Researcher: What surface does the binder cover on this target, an AAA family ATPase from Cyanophyceae?

The target sequence is MSTAPDVSLWLLIGLPGSGKSTWARHFLQTAPAIAYISTDQIRGELFGNEATQGPWPQVWGQGTYQMREAVRQSQEGELHGALYDATNVRRRDRRRVMQTAQSLGFTRLLAVWFDVPLGICLQRNQGRSRQVPPAVIATMSRQLAGAPPQPEEGFAAIYRLS

The starting binder is QSFDDLSGMDQEFLASLTRYAIEQLKKELPDDGDYEVRIDPEKDENELVLTISVEKDGRPPTDRLTVRLADDQ

The predicted pose of the binder on its target:
Amino acid sequence: MSTAPDVSLWLLIGLPGSGKSTWARHFLQTAPAIAYISTDQIRGELFGNEATQGPWPQVWGQGTYQMREAVRQSQEGELHGALYDATNVRRRDRRRVMQTAQSLGFTRLLAVWFDVPLGICLQRNQGRSRQVPPAVIATMSRQLAGAPPQPEEGFAAIYRLS
Amino acid sequence: QSFDDLSGMDQEFLASLTRYAIEQLKKELPDDGDYEVRIDPEKDENELVLTISVEKDGRPPTDRLTVRLADDQ
């Protein structure tokens, strides 16, 4: 008998303005069944706006719940896995997500890395109705440059767009 | 794991990212006709690099789509 299929988690990695969420929404409209787990959407649902940063344990708890549900649905054949949408620019943040996902039953972890230059991200961010402060994006750029995604973190594959 | 053994879902991710890269490159070019898309794969045992370019009139901007597979560890 063949082995059970993998339950995959694709972690998006990228700065605000990199295009990762735009790509993700288009992909999910035209692609196989993949759960979409977005920290911005969770903040909007829990708190009525995405600006609230203080209650991160509640955001994390809801994200964990959605990951657990995605594993169950994937094991039942309804989904192929989940797409986790956050900036994920810090290695510590990626490690926490990946360790939790593995404990919940994801068997394969992948990175989808939008490695878009800071200047382009800043330019695209200016054209958005809800802007992230440029200094925050610059800090995230330095964090990502100091902690580029690597297979040794536990990724089975890294898809990098640069 | 080898690139010839990519799952159907991995292939769909790769195709979607490739199309996205092409669309981003086209935004940097004049909207006045036909473009040629070139996809130049480079691969070894642990990495596939797709160099995607949209060429017109000596303006070959290049994005790279890199798939890096982990070792069998």

Modeller: A largely hydrophobic patch and the edge of a sheet. The binder's first helix lies across the target's Trp10, Trp23, Phe27 and Phe114, while its third strand pairs with target residues Ala156 to Ser162. Every structure and change in binding here is predicted, not measured. Each round compares a binder variant with the reference, the best design so far.

Researcher: Would you expect Leu69→Asn to help the binder engage the target?

Modeller: No, it should hinder engagement. Leu69, on the third strand, rests against the target's Ala157, whereas Asn only grazes Ala156. The polar amide probably gives up useful hydrophobic contact.

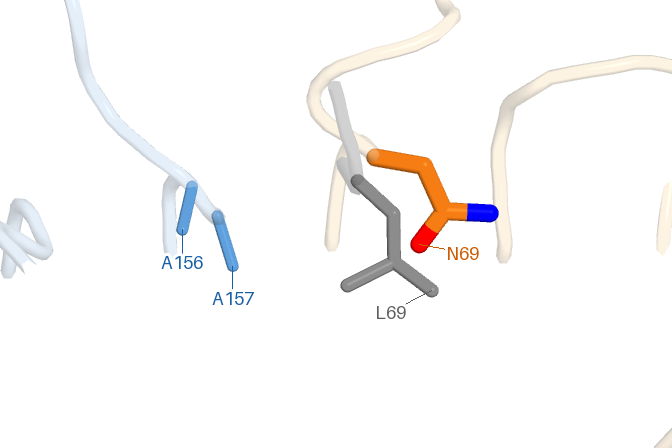
Leu69→Asn near the target's Ala156 and Ala157, with the old side chain gray, the new one orange and target residues blue. Only one of the repeated predictions is pictured each time, with dashes for its possible hydrogen bonds; the description keeps to bonds found in a majority of the models.

Researcher: Does Met9→Tyr + Ser16→Phe strengthen or weaken the complex?

Modeller: It weakens it greatly in the prediction, leaving no reliable pose. On the helix, Met9 nestles against the target's Trp10 and Ile34, and Ser16 hydrogen-bonds to its Trp23. Either new ring might crowd the interface.

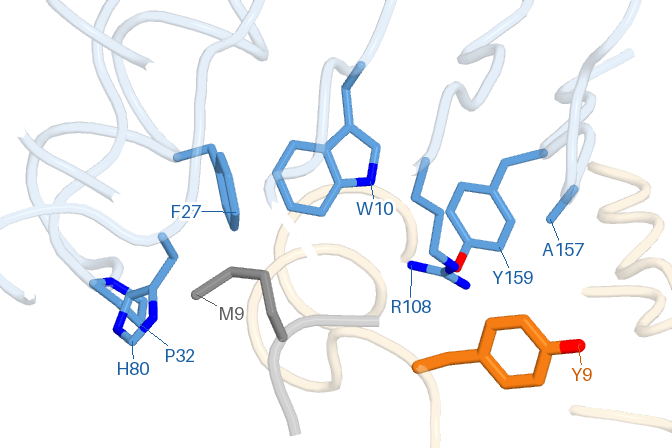
Met9→Tyr, laid onto the earlier pose, near the target's Trp10, Pro32 and His80.

Researcher: Tell me whether Phe13→Arg + Ala21→Arg affects binding.

Modeller: It seems to: predicted binding falls sharply, with no trustworthy placement. Phe13 sits among the target's Trp10, Trp23, Phe27, Leu83 and Val112, while Ala21 just brushes its Leu161. Burying a charge at 13 is the likelier problem, though untested alone.

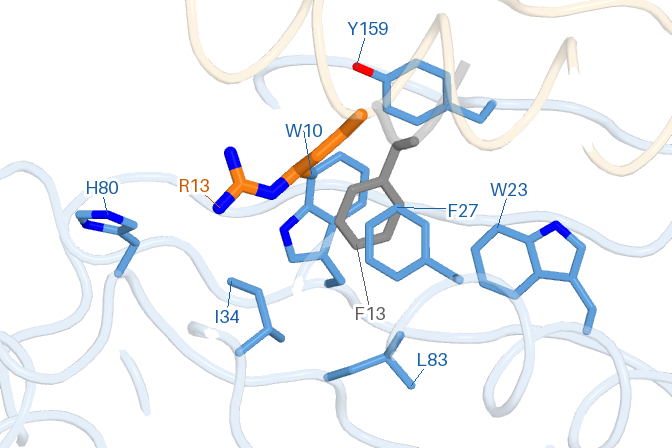
Phe13→Arg amid the target's Trp10, Trp23, Phe27 and Leu83.

Researcher: Should Glu42→Tyr help engagement?

Modeller: Yes, it should, and this becomes the reference. Neither residue at this first-strand position keeps a target contact, so the interface doesn't explain the gain.

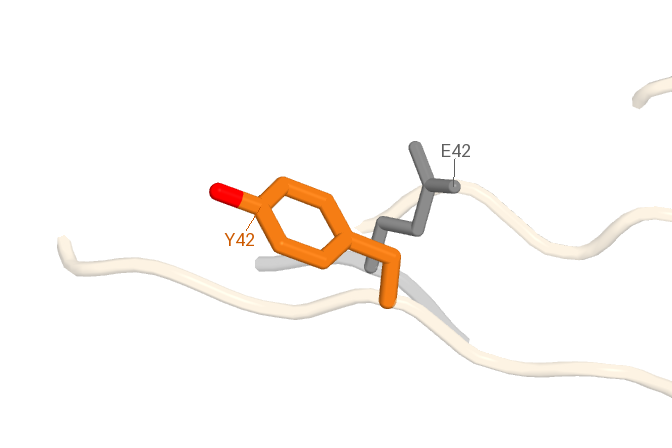
Glu42→Tyr, with no target residue close enough to draw.

Researcher: On this reference, does Leu69→Asn strengthen or weaken the complex?

Modeller: It's predicted to weaken it severely, and the pose becomes uncertain. Here Leu69 only skims the target's Ala156 and Ala157, so lost packing seems insufficient. Asn may also suit a strand poorly.

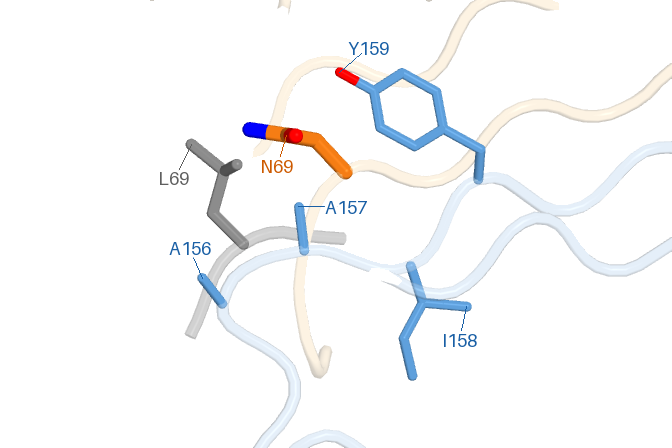
Leu69→Asn, laid onto the earlier pose, beside target residues Ala156 to Tyr159.

Researcher: Does Tyr20→Lys + Gln24→Asn affect binding?

Modeller: It seems to: modelled binding is far poorer, without a dependable pose. The helix's Tyr20 lies against the target's Trp23, Phe114 and Leu161, and Gln24 hydrogen-bonds to its Arg124. Lys lacks the ring, and the shorter Asn may not reach.

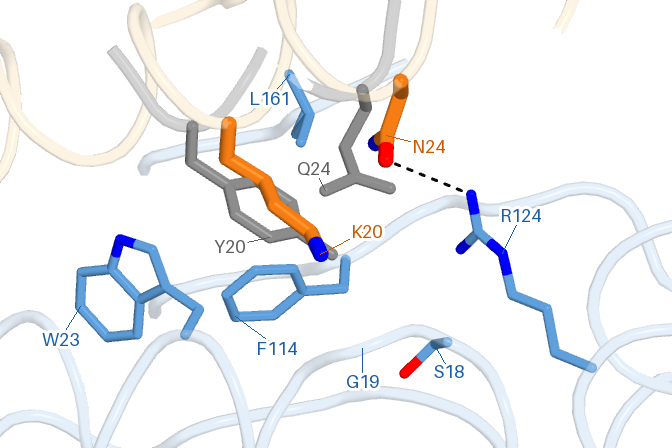
Tyr20→Lys + Gln24→Asn near the target's Trp23, Phe114 and Arg124.

Researcher: Would you expect Ser16→Ile + Arg64→Pro to help?

Modeller: No, it should hinder engagement badly, and no convincing pose emerges. Ile can't make Ser16's hydrogen bond to the target's Trp23. Pro lacks a backbone NH, which could disrupt loop residue Arg64's pairing with the target's Ser162. Either might be responsible.

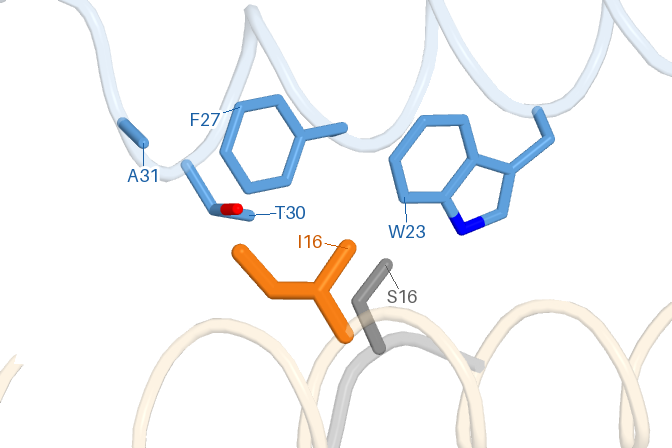
Ser16→Ile beside the target's Trp23 and Phe27.

Researcher: Does Asp10→Glu + Phe13→Ile strengthen or weaken the complex?

Modeller: Neither, by prediction, so the reference stays. On the helix, Glu keeps Asp10's salt bridge to the target's Arg108 and adds contact with its Trp10 and Leu110. Ile keeps Phe13's aromatic partners, trading the target's Leu83 and Val112 for Tyr159.

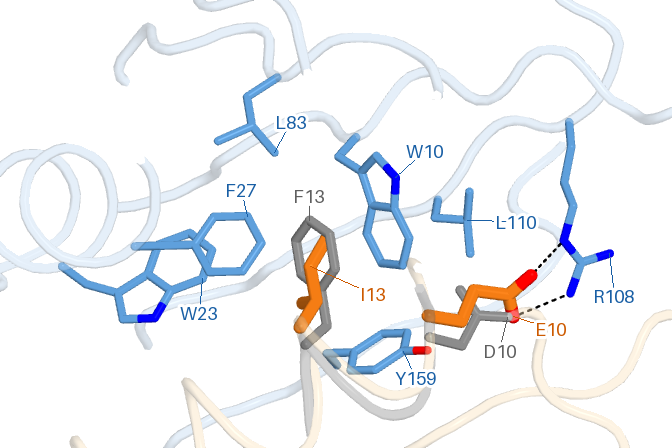
Asp10→Glu + Phe13→Ile near the target's Trp10, Trp23, Phe27 and Arg108.

Researcher: Tell me whether Tyr20→Phe + Glu28→Asp affects binding.

Modeller: It seems to: predicted binding improves greatly, making this the reference. Phe retains Tyr20's partners and adds the target's Gly19, while the binder's Asp10 and Phe13 pick up the target's Tyr159. Shedding the hydroxyl may let the ring settle closer. Helix position 28 makes no lasting contact, but neither swap is tested alone.

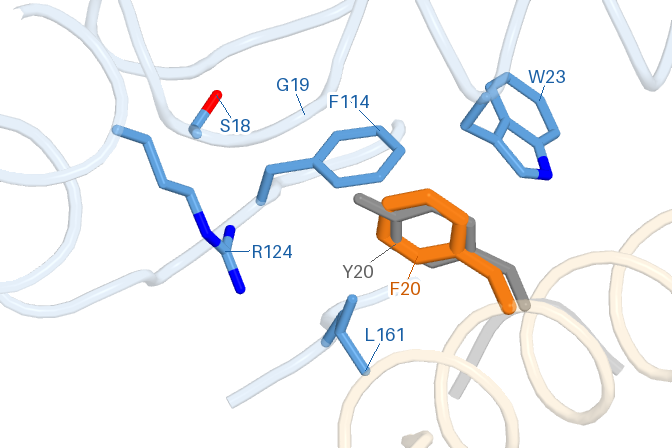
Tyr20→Phe among the target's Gly19, Trp23, Phe114 and Leu161.

Researcher: Should Asp44→Lys help engagement?

Modeller: No, it should hinder it greatly. Neither side chain at this first-strand position holds on to the target, yet the pose shifts. The binder's Thr66 changes backbone partner from the target's Ser162 to Arg160, and its Asp10 and Phe13 lose the target's Tyr159. Why is unclear.

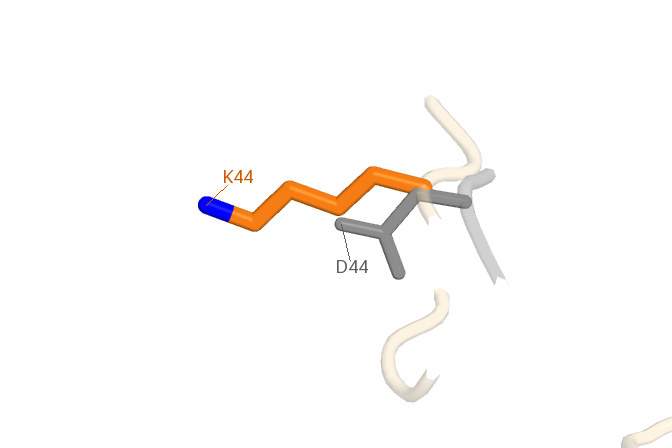
Asp44→Lys, with no target residue within drawing range.

Researcher: Does Pro41→Leu + Asp44→Lys strengthen or weaken the complex?

Modeller: It weakens the modelled complex. Both first-strand positions lack steady target contacts before and after. The third strand slides again, and the binder's Leu17 loses the target's Phe114, so any effect looks indirect.

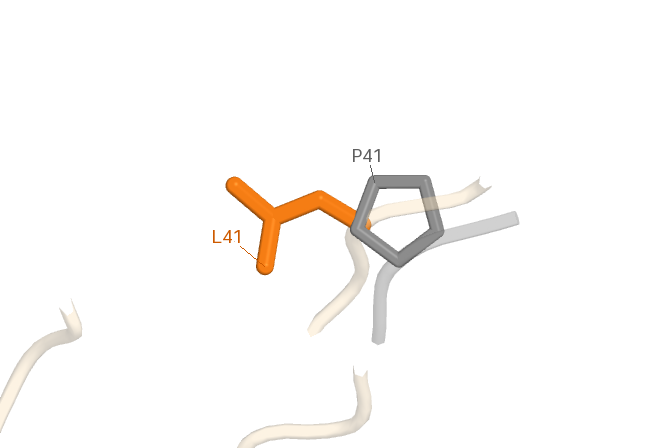
Pro41→Leu, with the old binder laid onto the new pose and no target residue nearby.

Researcher: Does Asp10→Glu + Val49→Ile affect binding?

Modeller: It seems to: predicted binding weakens. Asp10 hydrogen-bonds to the target's Tyr159, while Glu makes a backbone hydrogen bond there and a salt bridge to its Arg108. The strand pairing slips, however. Position 49, on the second strand, has no steady contact either way.

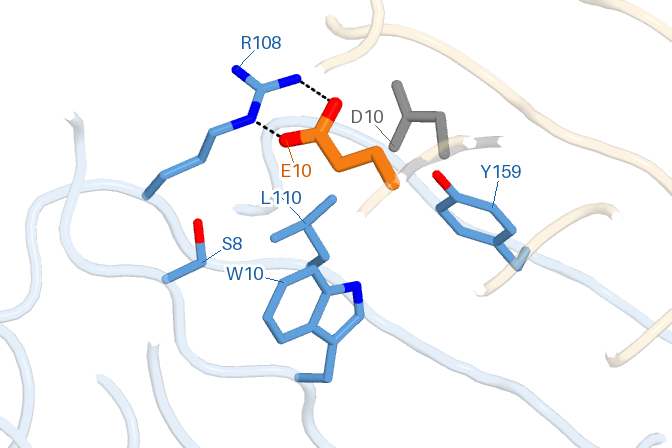
Asp10→Glu near the target's Arg108, Leu110 and Tyr159.

Researcher: Would you expect Phe13→Ile alone to help?

Modeller: No, predicted engagement seems unaffected. Ile loses the target's Leu83 and Val112 but still meets its Trp10, Trp23, Phe27 and Tyr159. A smaller hydrophobic side chain apparently suffices.

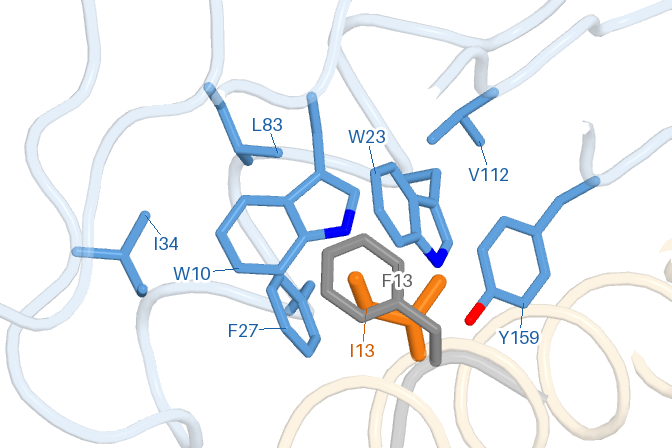
Phe13→Ile among the target's Trp10, Trp23, Phe27 and Tyr159.

Researcher: Does Ala70→His strengthen or weaken the complex?

Modeller: Neither, in the prediction. His keeps this strand position's backbone hydrogen bond to the target's Ile158 and reaches its Pro151, while the binder's Asp72 stops resting on the target's Ala156. Those changes may cancel.

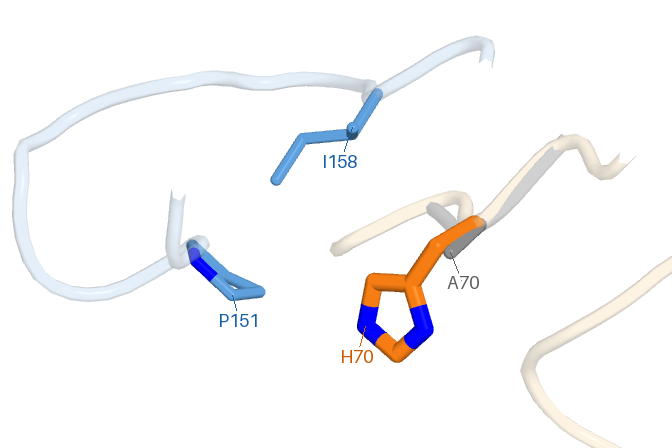
Ala70→His beside the target's Pro151 and Ile158.

Researcher: Tell me whether Asp44→Lys + Val49→Ile affects binding.

Modeller: It doesn't appear to in the model. Neither position has a steady target contact, before or after. Lys44 is tolerated here despite faring poorly alone, which the contacts don't explain.

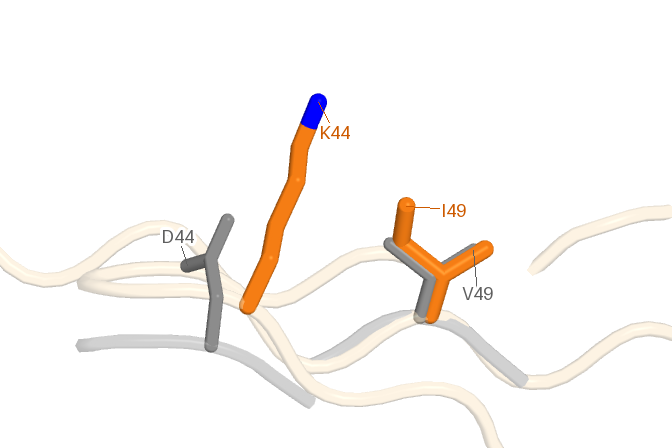
Asp44→Lys + Val49→Ile, with no target residue near enough to show.

Researcher: Should Glu47→Asn help engagement?

Modeller: No, it should hinder it greatly. Neither residue at this second-strand site stays in touch with the target, but the pose moves, and the binder's Thr66 and Arg68 lose their backbone pairing with the target's Ser162 and Arg160. The cause is unclear.

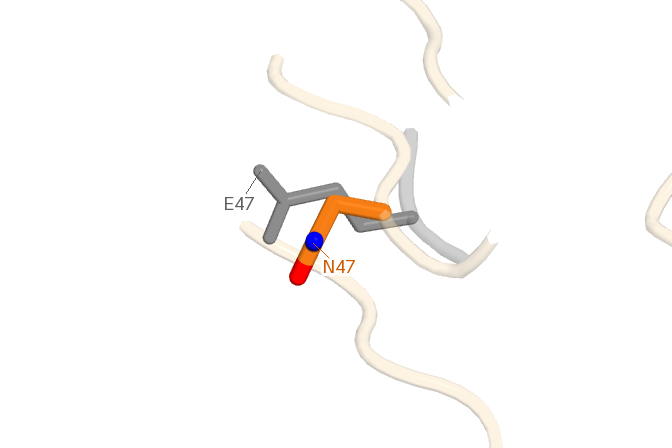
Glu47→Asn, with no target residue close enough to draw.

Researcher: Does Asp10→Glu alone strengthen or weaken the complex?

Modeller: It's predicted to weaken it greatly. Glu again forms a salt bridge with the target's Arg108, but the strand slips and the binder's Leu14 loses the target's Tyr159. The longer side chain may favor another pose, although it was tolerated alongside Ile13 on an earlier reference.

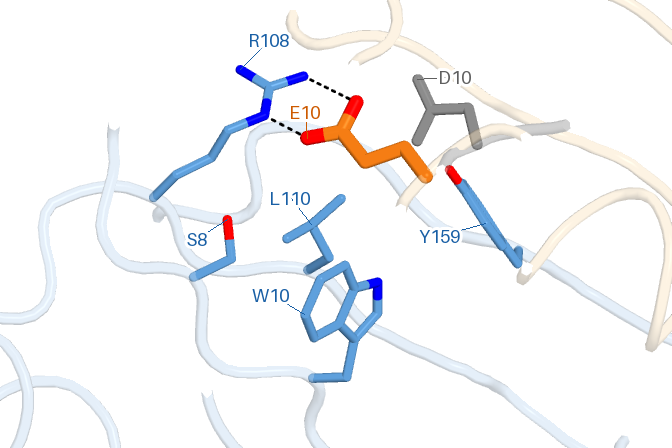
Asp10→Glu beside the target's Trp10, Arg108 and Tyr159.

Researcher: Does Leu69→Ile + Asp71→Val affect binding?

Modeller: It doesn't appear to, by prediction. Ile lies against the target's Tyr159 as Leu69 does, and Val, like Asp71, only brushes its Ala156 and Ala157. Both are branched residues that generally suit strands.

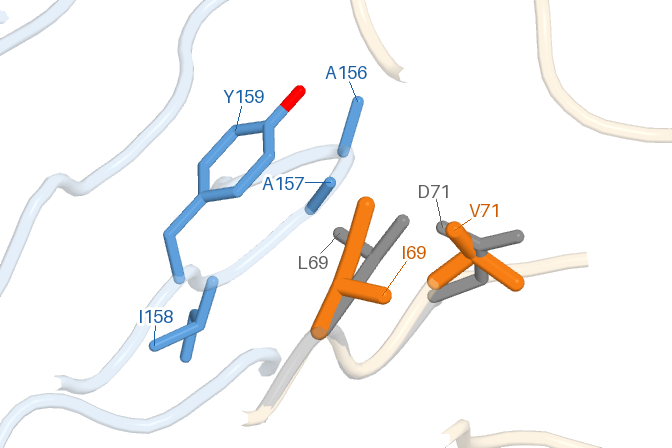
Leu69→Ile + Asp71→Val along target residues Ala156 to Tyr159.

Researcher: Which design is best overall?

Modeller: The one carrying Tyr20→Phe + Glu28→Asp + Glu42→Tyr, with a confidently modelled interface and far better predicted binding than the start.

Its sequence is QSFDDLSGMDQEFLASLTRFAIEQLKKDLPDDGDYEVRIDPYKDENELVLTISVEKDGRPPTDRLTVRLADDQ

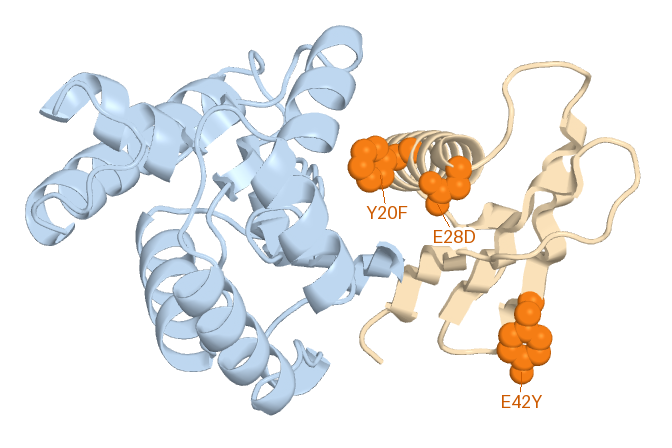
The final complex, with the target pale blue, the binder pale orange and side chains that differ from the start as orange spheres.

Researcher: What does this target want from a binder?

Modeller: The predictions favor a hydrophobic helix face, with binder Met9, Phe or Ile at 13, Leu17 and Phe20 covering the target's aromatic patch. Around it, binder Asp10, Ser16 and Gln24 hydrogen-bond to the target's Tyr159, Trp23 and Arg124.

They also favor backbone pairing of binder residues 66, 68, 70 and 72 with the target's Ser162, Arg160, Ile158 and Ala156, with Leu or Ile at binder position 69 against the target's Tyr159. Several poorer variants slide out of that alignment, even when they gain a salt bridge.

They disfavor Asn69 and, in the best design, Glu10 or Asn47, while Lys44 depends on its company. Charge at 13 or 20, bulk at 9 or 16, and Pro64 look risky, though each appears only in a paired swap. Positions away from the interface, such as 42, can shift predicted binding too, so contacts alone aren't enough to judge a swap.